# Substitutions in a minibinder against the CiaH histidine kinase domain

The binder covers a partly helical surface on the histidine kinase domain of the Streptococcus pneumoniae sensor protein CiaH. Exposed leucine and methionine side chains lie alongside a loop rich in aromatic and basic residues. All structures and binding effects described here are computed predictions, not experimental measurements.

Target sequence: NASHELRTPLAVLQNRLETLFRKPEATIMDVSESIASSLEEVRNMRFLTTSLLNLARRDDGIKPELAEVPTSFFNTTFTNYEMIASENNRVFRFENRIHRTIVTDQLLLKQLMTILFDNAVKYTEEDGEIDFLISATDRNLYLLVSDNGIGISTEDKKKIFDRFYRVDKARTRQKGGFGLGLSLAKQIVDALKGTVTVKDNKPKGTIFEVKIAIQT

Starting binder sequence: SFTDEDFEARALAAMILILERRAARKAAGKEDTEEDEEADQKLLMKRIDKIIREYRESQRRARQ

The predicted pose of the binder on its target:
Amino acid sequence: NASHELRTPLAVLQNRLETLFRKPEATIMDVSESIASSLEEVRNMRFLTTSLLNLARRDDGIKPELAEVPTSFFNTTFTNYEMIASENNRVFRFENRIHRTIVTDQLLLKQLMTILFDNAVKYTEEDGEIDFLISATDRNLYLLVSDNGIGISTEDKKKIFDRFYRVDKARTRQKGGFGLGLSLAKQIVDALKGTVTVKDNKPKGTIFEVKIAIQT
Amino acid sequence: SFTDEDFEARALAAMILILERRAARKAAGKEDTEEDEEADQKLLMKRIDKIIREYRESQRRARQ
Repeated sequence: NASHELRTPLAVLQNRLETLFRKPEATIMDVSESIASSLEEVRNMRFLTTSLLNLARRDDGIKPELAEVPTSFFNTTFTNYEMIASENNRVFRFENRIHRTIVTDQLLLKQLMTILFDNAVKYTEEDGEIDFLISATDRNLYLLVSDNGIGISTEDKKKIFDRFYRVDKARTRQKGGFGLGLSLAKQIVDALKGTVTVKDNKPKGTIFEVKIAIQT
Repeated sequence: SFTDEDFEARALAAMILILERRAARKAAGKEDTEEDEEADQKLLMKRIDKIIREYRESQRRARQ
């Protein structure tokens, strides 16, 4: 029974690759797309597993994994997001207003930022725009994530952070995800003693506002 | 003892279970309904919650 439940991502990838070889009329383009999809799924599972483990550690009485976070951490992270957005035909802009080293849980913060970035890419169209603005006071870090995408209905805004909630399936082009992104973001924010809210962007799109406690 | 590697293996197993459920429906020629996706999500969350609780209990006992 334990081996029954303890399959590896490699077994999943192997099954997908074997299925490709059973399609004799598949084109090189078909195979390339299937491989890319499988790799994306493995990356997503790795990210979720690591994020869940990091969250589990923080609530079990182990000391928080606080680190000194230099200004360069944000610039490096956002530059990487800019490259990813460009590869997906989105325009990513950022402004880092943090001018001193802060103390926070860097791993959880990076996971939170990554979830919000991936969400913004998912809900913007080609040539869409995504903006990250990050700033800090002595006691709080503020992150503003804005997009000019499809927006979130008033009904969805009330439920978007719930574990069981899914946004309209017709706008989600991939069925392969696990539906944990924004609920995990909420859990991370809670672990960091913060808040996350969502509101409309003008003239269209969504703004996520994050506040987390920090030390300086 | 419940190690970080045990946690990762169990979390991955839960995600693979969801992938297997999706594949079974596809092999049967069925399209995923909203109800199928909601059931998969609830199952995944239930399993992940259990793994987290057990990991935390194990870590607390190891510190005694």

The 64-residue binder starts with its first helix against target Pro9, Met45, Leu53 and Phe178, and its second against target Ala56, Arg163 and Phe164. Each round applies several substitutions to the template, the best design so far, and is compared with it.

## Round 1

A11V+L19Q+E20Q leaves the modelled interface essentially unchanged. Binder Val11 rests against target Thr49, which alanine only grazed. Binder Gln19 keeps the leucine's contact with target Phe178 but loses Glu41 and Met45, while binder Gln20 merely brushes target Thr8 and Pro9. Small gains and losses may cancel, and the starting design remains the template.

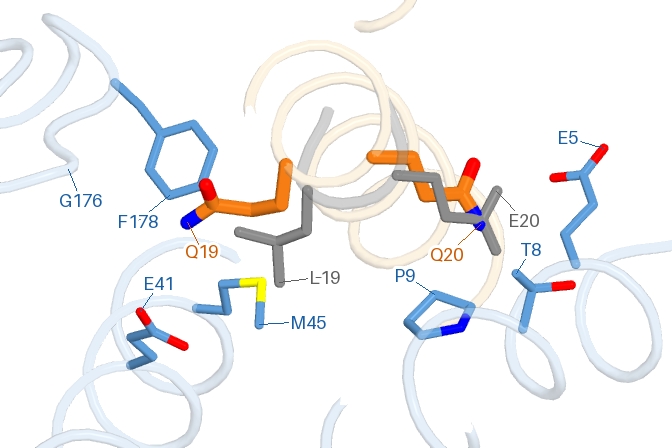
L19Q and E20Q near target Thr8, Pro9, Glu41, Met45 and Phe178, with old side chains in gray, new ones in orange and target residues in blue. Throughout, dashed lines are the polar contacts of just the one model drawn; only those that persist from model to model count as bonds in the text.

## Round 2

With E8Q+L44I+R56N, the modelled interface deteriorates. Binder Arg56 formed a salt bridge with target Asp59 and hydrogen bonds to the backbone of Leu55 and Ala56; the shorter, neutral asparagine makes none of these. Binder Ile44 retains target Phe178 but loses Leu180, and binder Gln8 still meets target Leu53. The lost arginine interactions are a plausible cause, and the set is discarded.

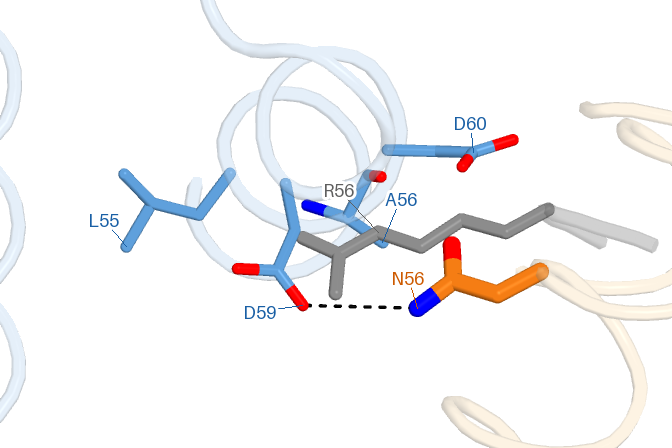
R56N beside target Leu55, Ala56, Asp59 and Asp60.

## Round 3

F7L+Q41N+M45K+R63Q makes the modelled interface deteriorate sharply. No reliable binding arrangement emerges, so the new contacts cannot be assessed. In the template, which is retained, binder Phe7 lies against target Leu52, Leu53 and Ala56, and binder Met45 against target Arg163 and Phe164. Shrinking the ring or placing lysine beside an arginine could each be costly.

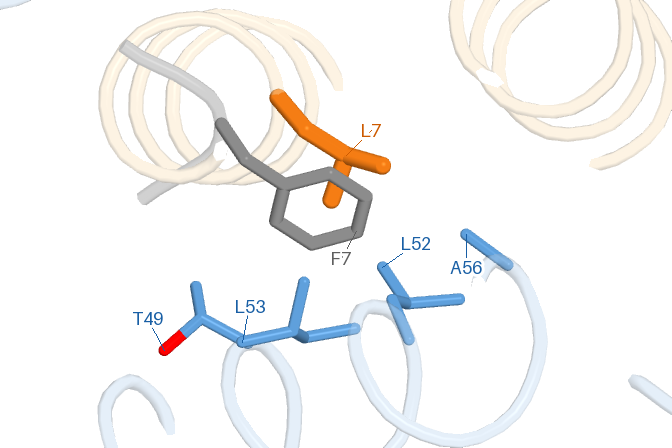
F7L with target Thr49, Leu52, Leu53 and Ala56.

## Round 4

The modelled interface deteriorates markedly with K42Y+I48M+Q59E. Binder Met48 touches target Leu52 as isoleucine did, binder position 42 stays clear of the target, and binder Glu59 only skims target Asp60. These small differences do not account for so large a decline. The template stays.

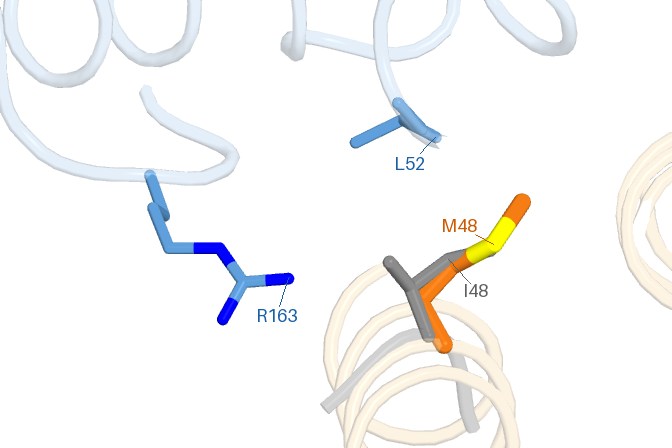
I48M near target Leu52 and Arg163.

## Round 5

L12E+L19Q+E34D improves the modelled interface. Binder Glu12 preserves the leucine's packing against target Pro9 and Met45 and adds Thr49. Binder Asp34 engages target Lys169 more closely and forms a salt bridge with Arg173, while binder Gln19 again keeps only target Phe178.

Because L19Q also appeared in round 1 without a net gain, the acidic residues are the likelier contributors. All three substitutions enter the template.

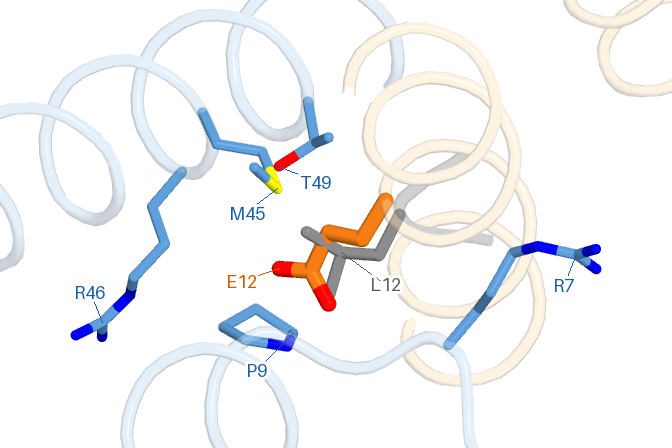
L12E among target Arg7, Pro9, Met45, Arg46 and Thr49.

## Round 6

After E8I+A11F+E12A+D32N, the modelled interface deteriorates severely, and the binder cannot be placed with confidence. The set removes binder Glu8, which hydrogen-bonds to target Thr50, trims away the packing of binder Glu12, and neutralizes binder Asp32 beside target Arg173. A phenylalanine at binder position 11 may also crowd target Thr49. The effects cannot be separated, and none of the substitutions is kept.

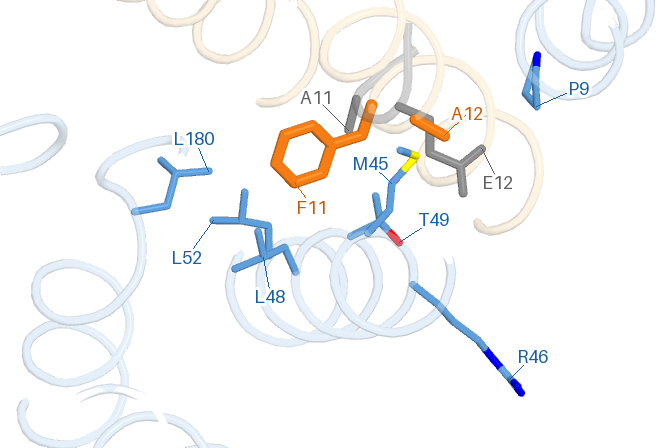
E12A and A11F near target Pro9, Met45, Arg46, Thr49 and Leu52.

## Round 7

F7M+A13G+E20K+R56K causes the modelled interface to deteriorate steeply. With no dependable placement, only the template's contacts offer clues. Binder Glu20 pairs with target Arg7, so lysine would turn attraction into repulsion. The binder also gives up the Phe7 ring and the Arg56 guanidinium, and glycine may loosen its first helix. The template is unchanged.

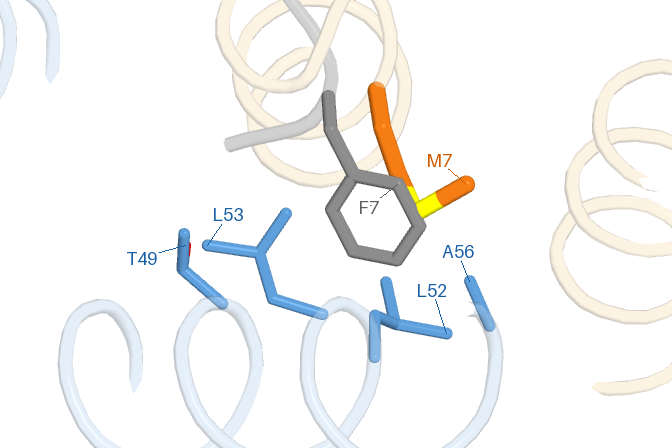
F7M beside target Thr49, Leu52, Leu53 and Ala56.

## Round 8

The modelled interface improves with E37D+M45G+Q59R. Binder Asp37 forms a salt bridge with target Arg166, where glutamate only packed against Arg166 and Arg173. Binder Gly45 gives up most of the methionine's contact with target Arg163, Phe164 and Leu180, but binder Leu44 now reaches target Phe164 and binder Gln41 hydrogen-bonds to its backbone.

Removing bulk may let the second helix settle against this loop. Binder Arg59 sits near the like-charged target Arg57, with no evident benefit. All three are carried forward.

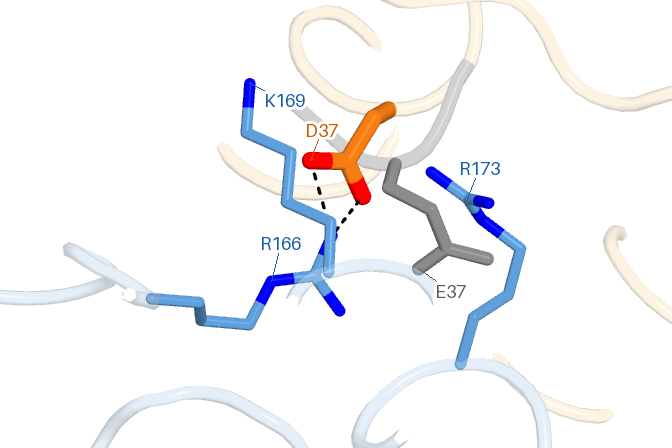
E37D with target Arg166, Lys169 and Arg173.

## Round 9

Under D34N+I48V+D49Y+I52F, the modelled interface deteriorates heavily. The binder shifts, bringing its Val48, Tyr49 and Phe52 against target Met45 and nearby residues. The salt bridges from binder Asp34 to target Lys169 and from binder Asp49 to target Arg163 disappear, as does the hydrogen bond from binder Glu8 to target Thr50. The new packing apparently fails to compensate, and the set is dropped.

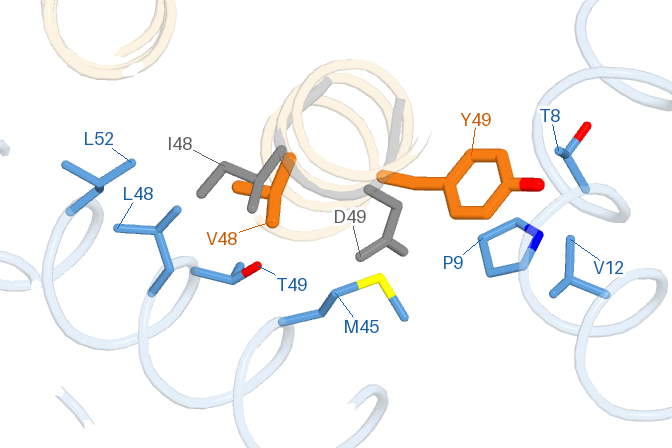
I48V and D49Y near target Val12, Met45, Leu48, Thr49 and Leu52, with the old binder laid onto the new pose.

## Round 10

F2M+A11V+Q41N+I51T yields a modelled interface that improves on the template. The contacts offer little explanation. Binder positions 2 and 51 make no lasting contact with the target, and binder Val11 meets target Thr49 as alanine did. Binder Asn41 stays against target Phe164 but loses the backbone hydrogen bond, while binder Glu8 gains contact with target Thr49. This design becomes the template.

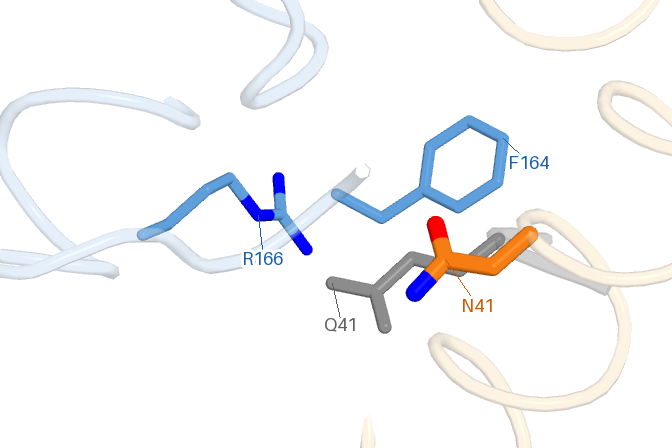
Q41N beside target Phe164 and Arg166.

## Round 11

With D4I+F7M+T33D, the modelled interface deteriorates. Binder Ile4 cannot make the aspartate's salt bridge to target Arg57 and scarcely reaches Leu53. Binder Met7 keeps target Leu53 but loses Leu52 and Ala56, suggesting that a flexible chain covers this hydrophobic patch less well than a ring. Binder position 33 remains out of contact, and the template stands.

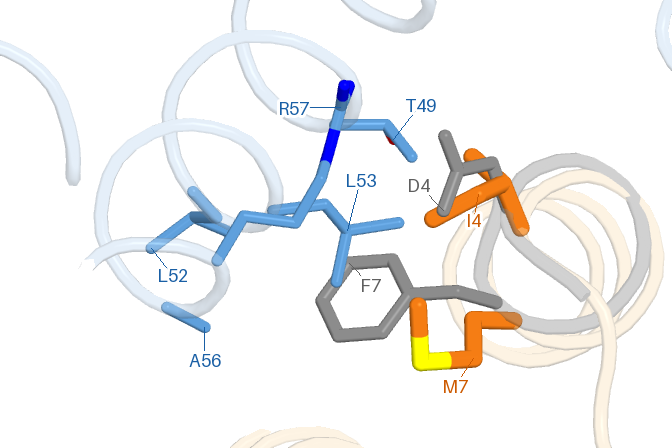
F7M and D4I near target Leu52, Leu53, Ala56 and Arg57.

## Round 12

V11A+D37E+G45M restores three starting residues, and the modelled interface deteriorates. Binder Glu37 pairs with target Arg173 but loses the aspartate's link to Arg166. Binder Met45 regains target Arg163 and Phe164, and binder Ala11 still touches target Thr49. The extra packing at position 45 brings no net gain, and the reversions are not kept.

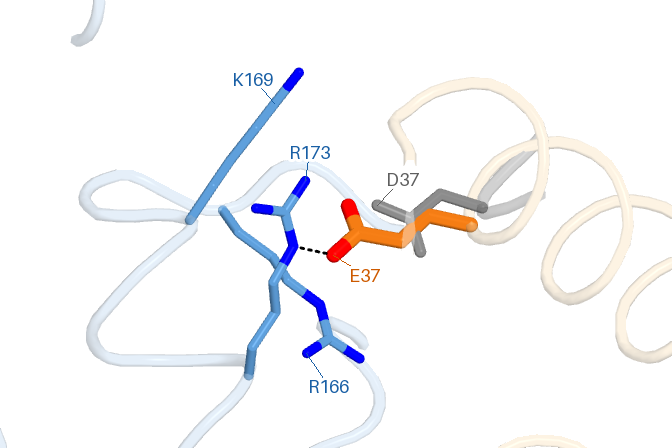
D37E among target Arg166, Lys169 and Arg173.

## Round 13

The modelled interface deteriorates with I18M+G45F+R56Q. Binder Met18 loses the isoleucine's contact with target Phe178. Binder Gln56 still hydrogen-bonds to the backbone of target Ala56 but cannot form a salt bridge with Asp59. Binder Phe45 packs against target Arg163, Phe164 and Leu180, yet the binder loses contacts elsewhere with target Arg7, Pro9 and Arg173, perhaps because the ring alters its seating. The template is retained.

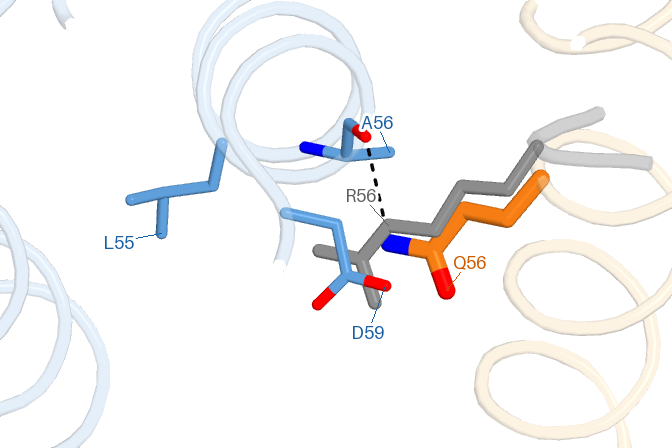
R56Q with target Leu55, Ala56 and Asp59.

## Round 14

E8I+D37E+I52W has no clear effect on the modelled interface. Binder Ile8 keeps target Leu53 but loses Thr49 and the Thr50 hydrogen bond, whereas binder Trp52 extends its packing from target Ala56 to Leu52 and Leu55. Binder Glu37 pairs with target Arg166 and Lys169. Neither E8I nor D37E is therefore always damaging, although the tryptophan may offset a cost. The template remains.

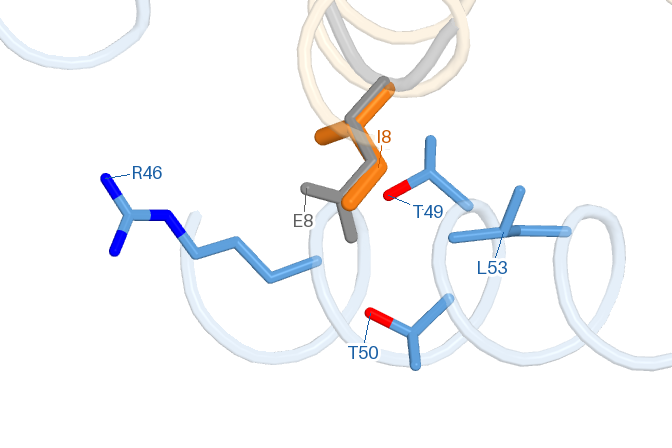
E8I near target Arg46, Thr49, Thr50 and Leu53.

## Round 15

E8R+M15R+L17Y+E20G makes the modelled interface deteriorate greatly. Binder Arg15 keeps target Met45 but loses Leu48 and Phe178, putting a charge at a hydrophobic site. Binder Tyr17 and Gly20 both lose target Arg7, and binder Arg8 lacks the hydrogen bond to target Thr50. Adding positive charge while removing acids probably suits this arginine-rich surface poorly, and the set is discarded.

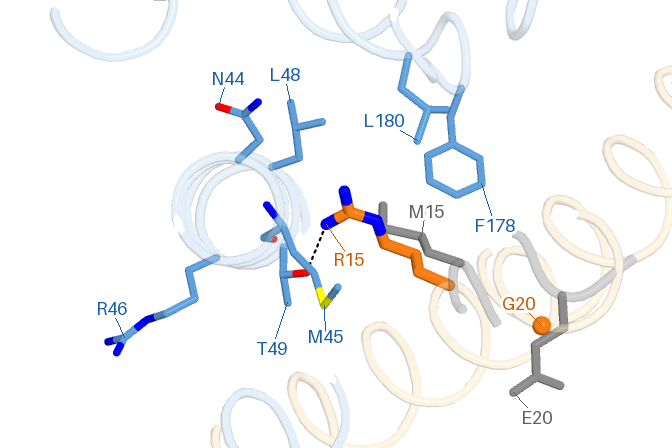
M15R and E20G with target Met45, Arg46, Leu48, Thr49 and Phe178.

## Final design and target preferences

The best design comes from round 10 and carries F2M+A11V+L12E+L19Q+E34D+E37D+Q41N+M45G+I51T+Q59R. Its interface is confidently predicted and greatly improved over the start.

Final binder sequence: SMTDEDFEARVEAAMILIQERRAARKAAGKEDTDEDDEADNKLLGKRIDKTIREYRESRRRARQ

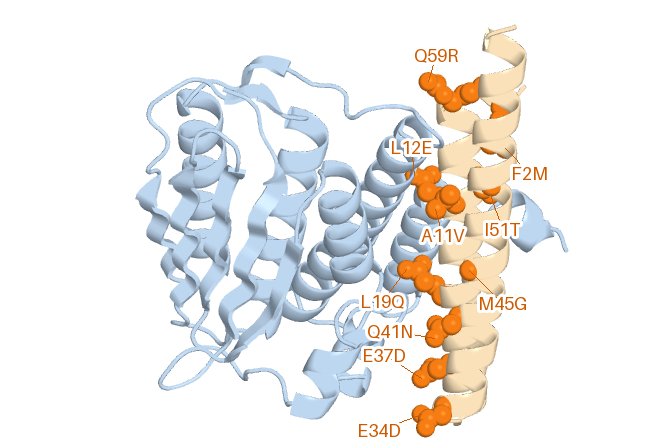
The final complex, with the target in pale blue, the binder in pale orange and side chains that differ from the start as orange spheres.

The predictions favor a hydrophobic center with charge-matched edges, although no substitution is tested alone. Binder Phe7 covers target Leu52, Leu53 and Ala56, binder Met15 and Ile18 meet target Phe178, and binder Leu44 and Ile48 contact target Phe164 and Leu52, respectively.

Around this center, the predictions favor acidic side chains. Binder Asp4, Glu12, Glu20 and Asp49 pair with target Arg57, Arg46, Arg7 and Arg163, respectively, while binder Asp32, Asp34 and Asp37 face the target loop bearing Arg166, Lys169 and Arg173. The acidic target Asp59 and Asp60 instead pair with binder Arg56 and Arg60.

On the binder, the changes to avoid are replacing Phe7 or Arg56, placing a charge at position 15, reversing the charge at position 20 and returning bulk to position 45. Each appears only in sets for which the modelled interface deteriorates.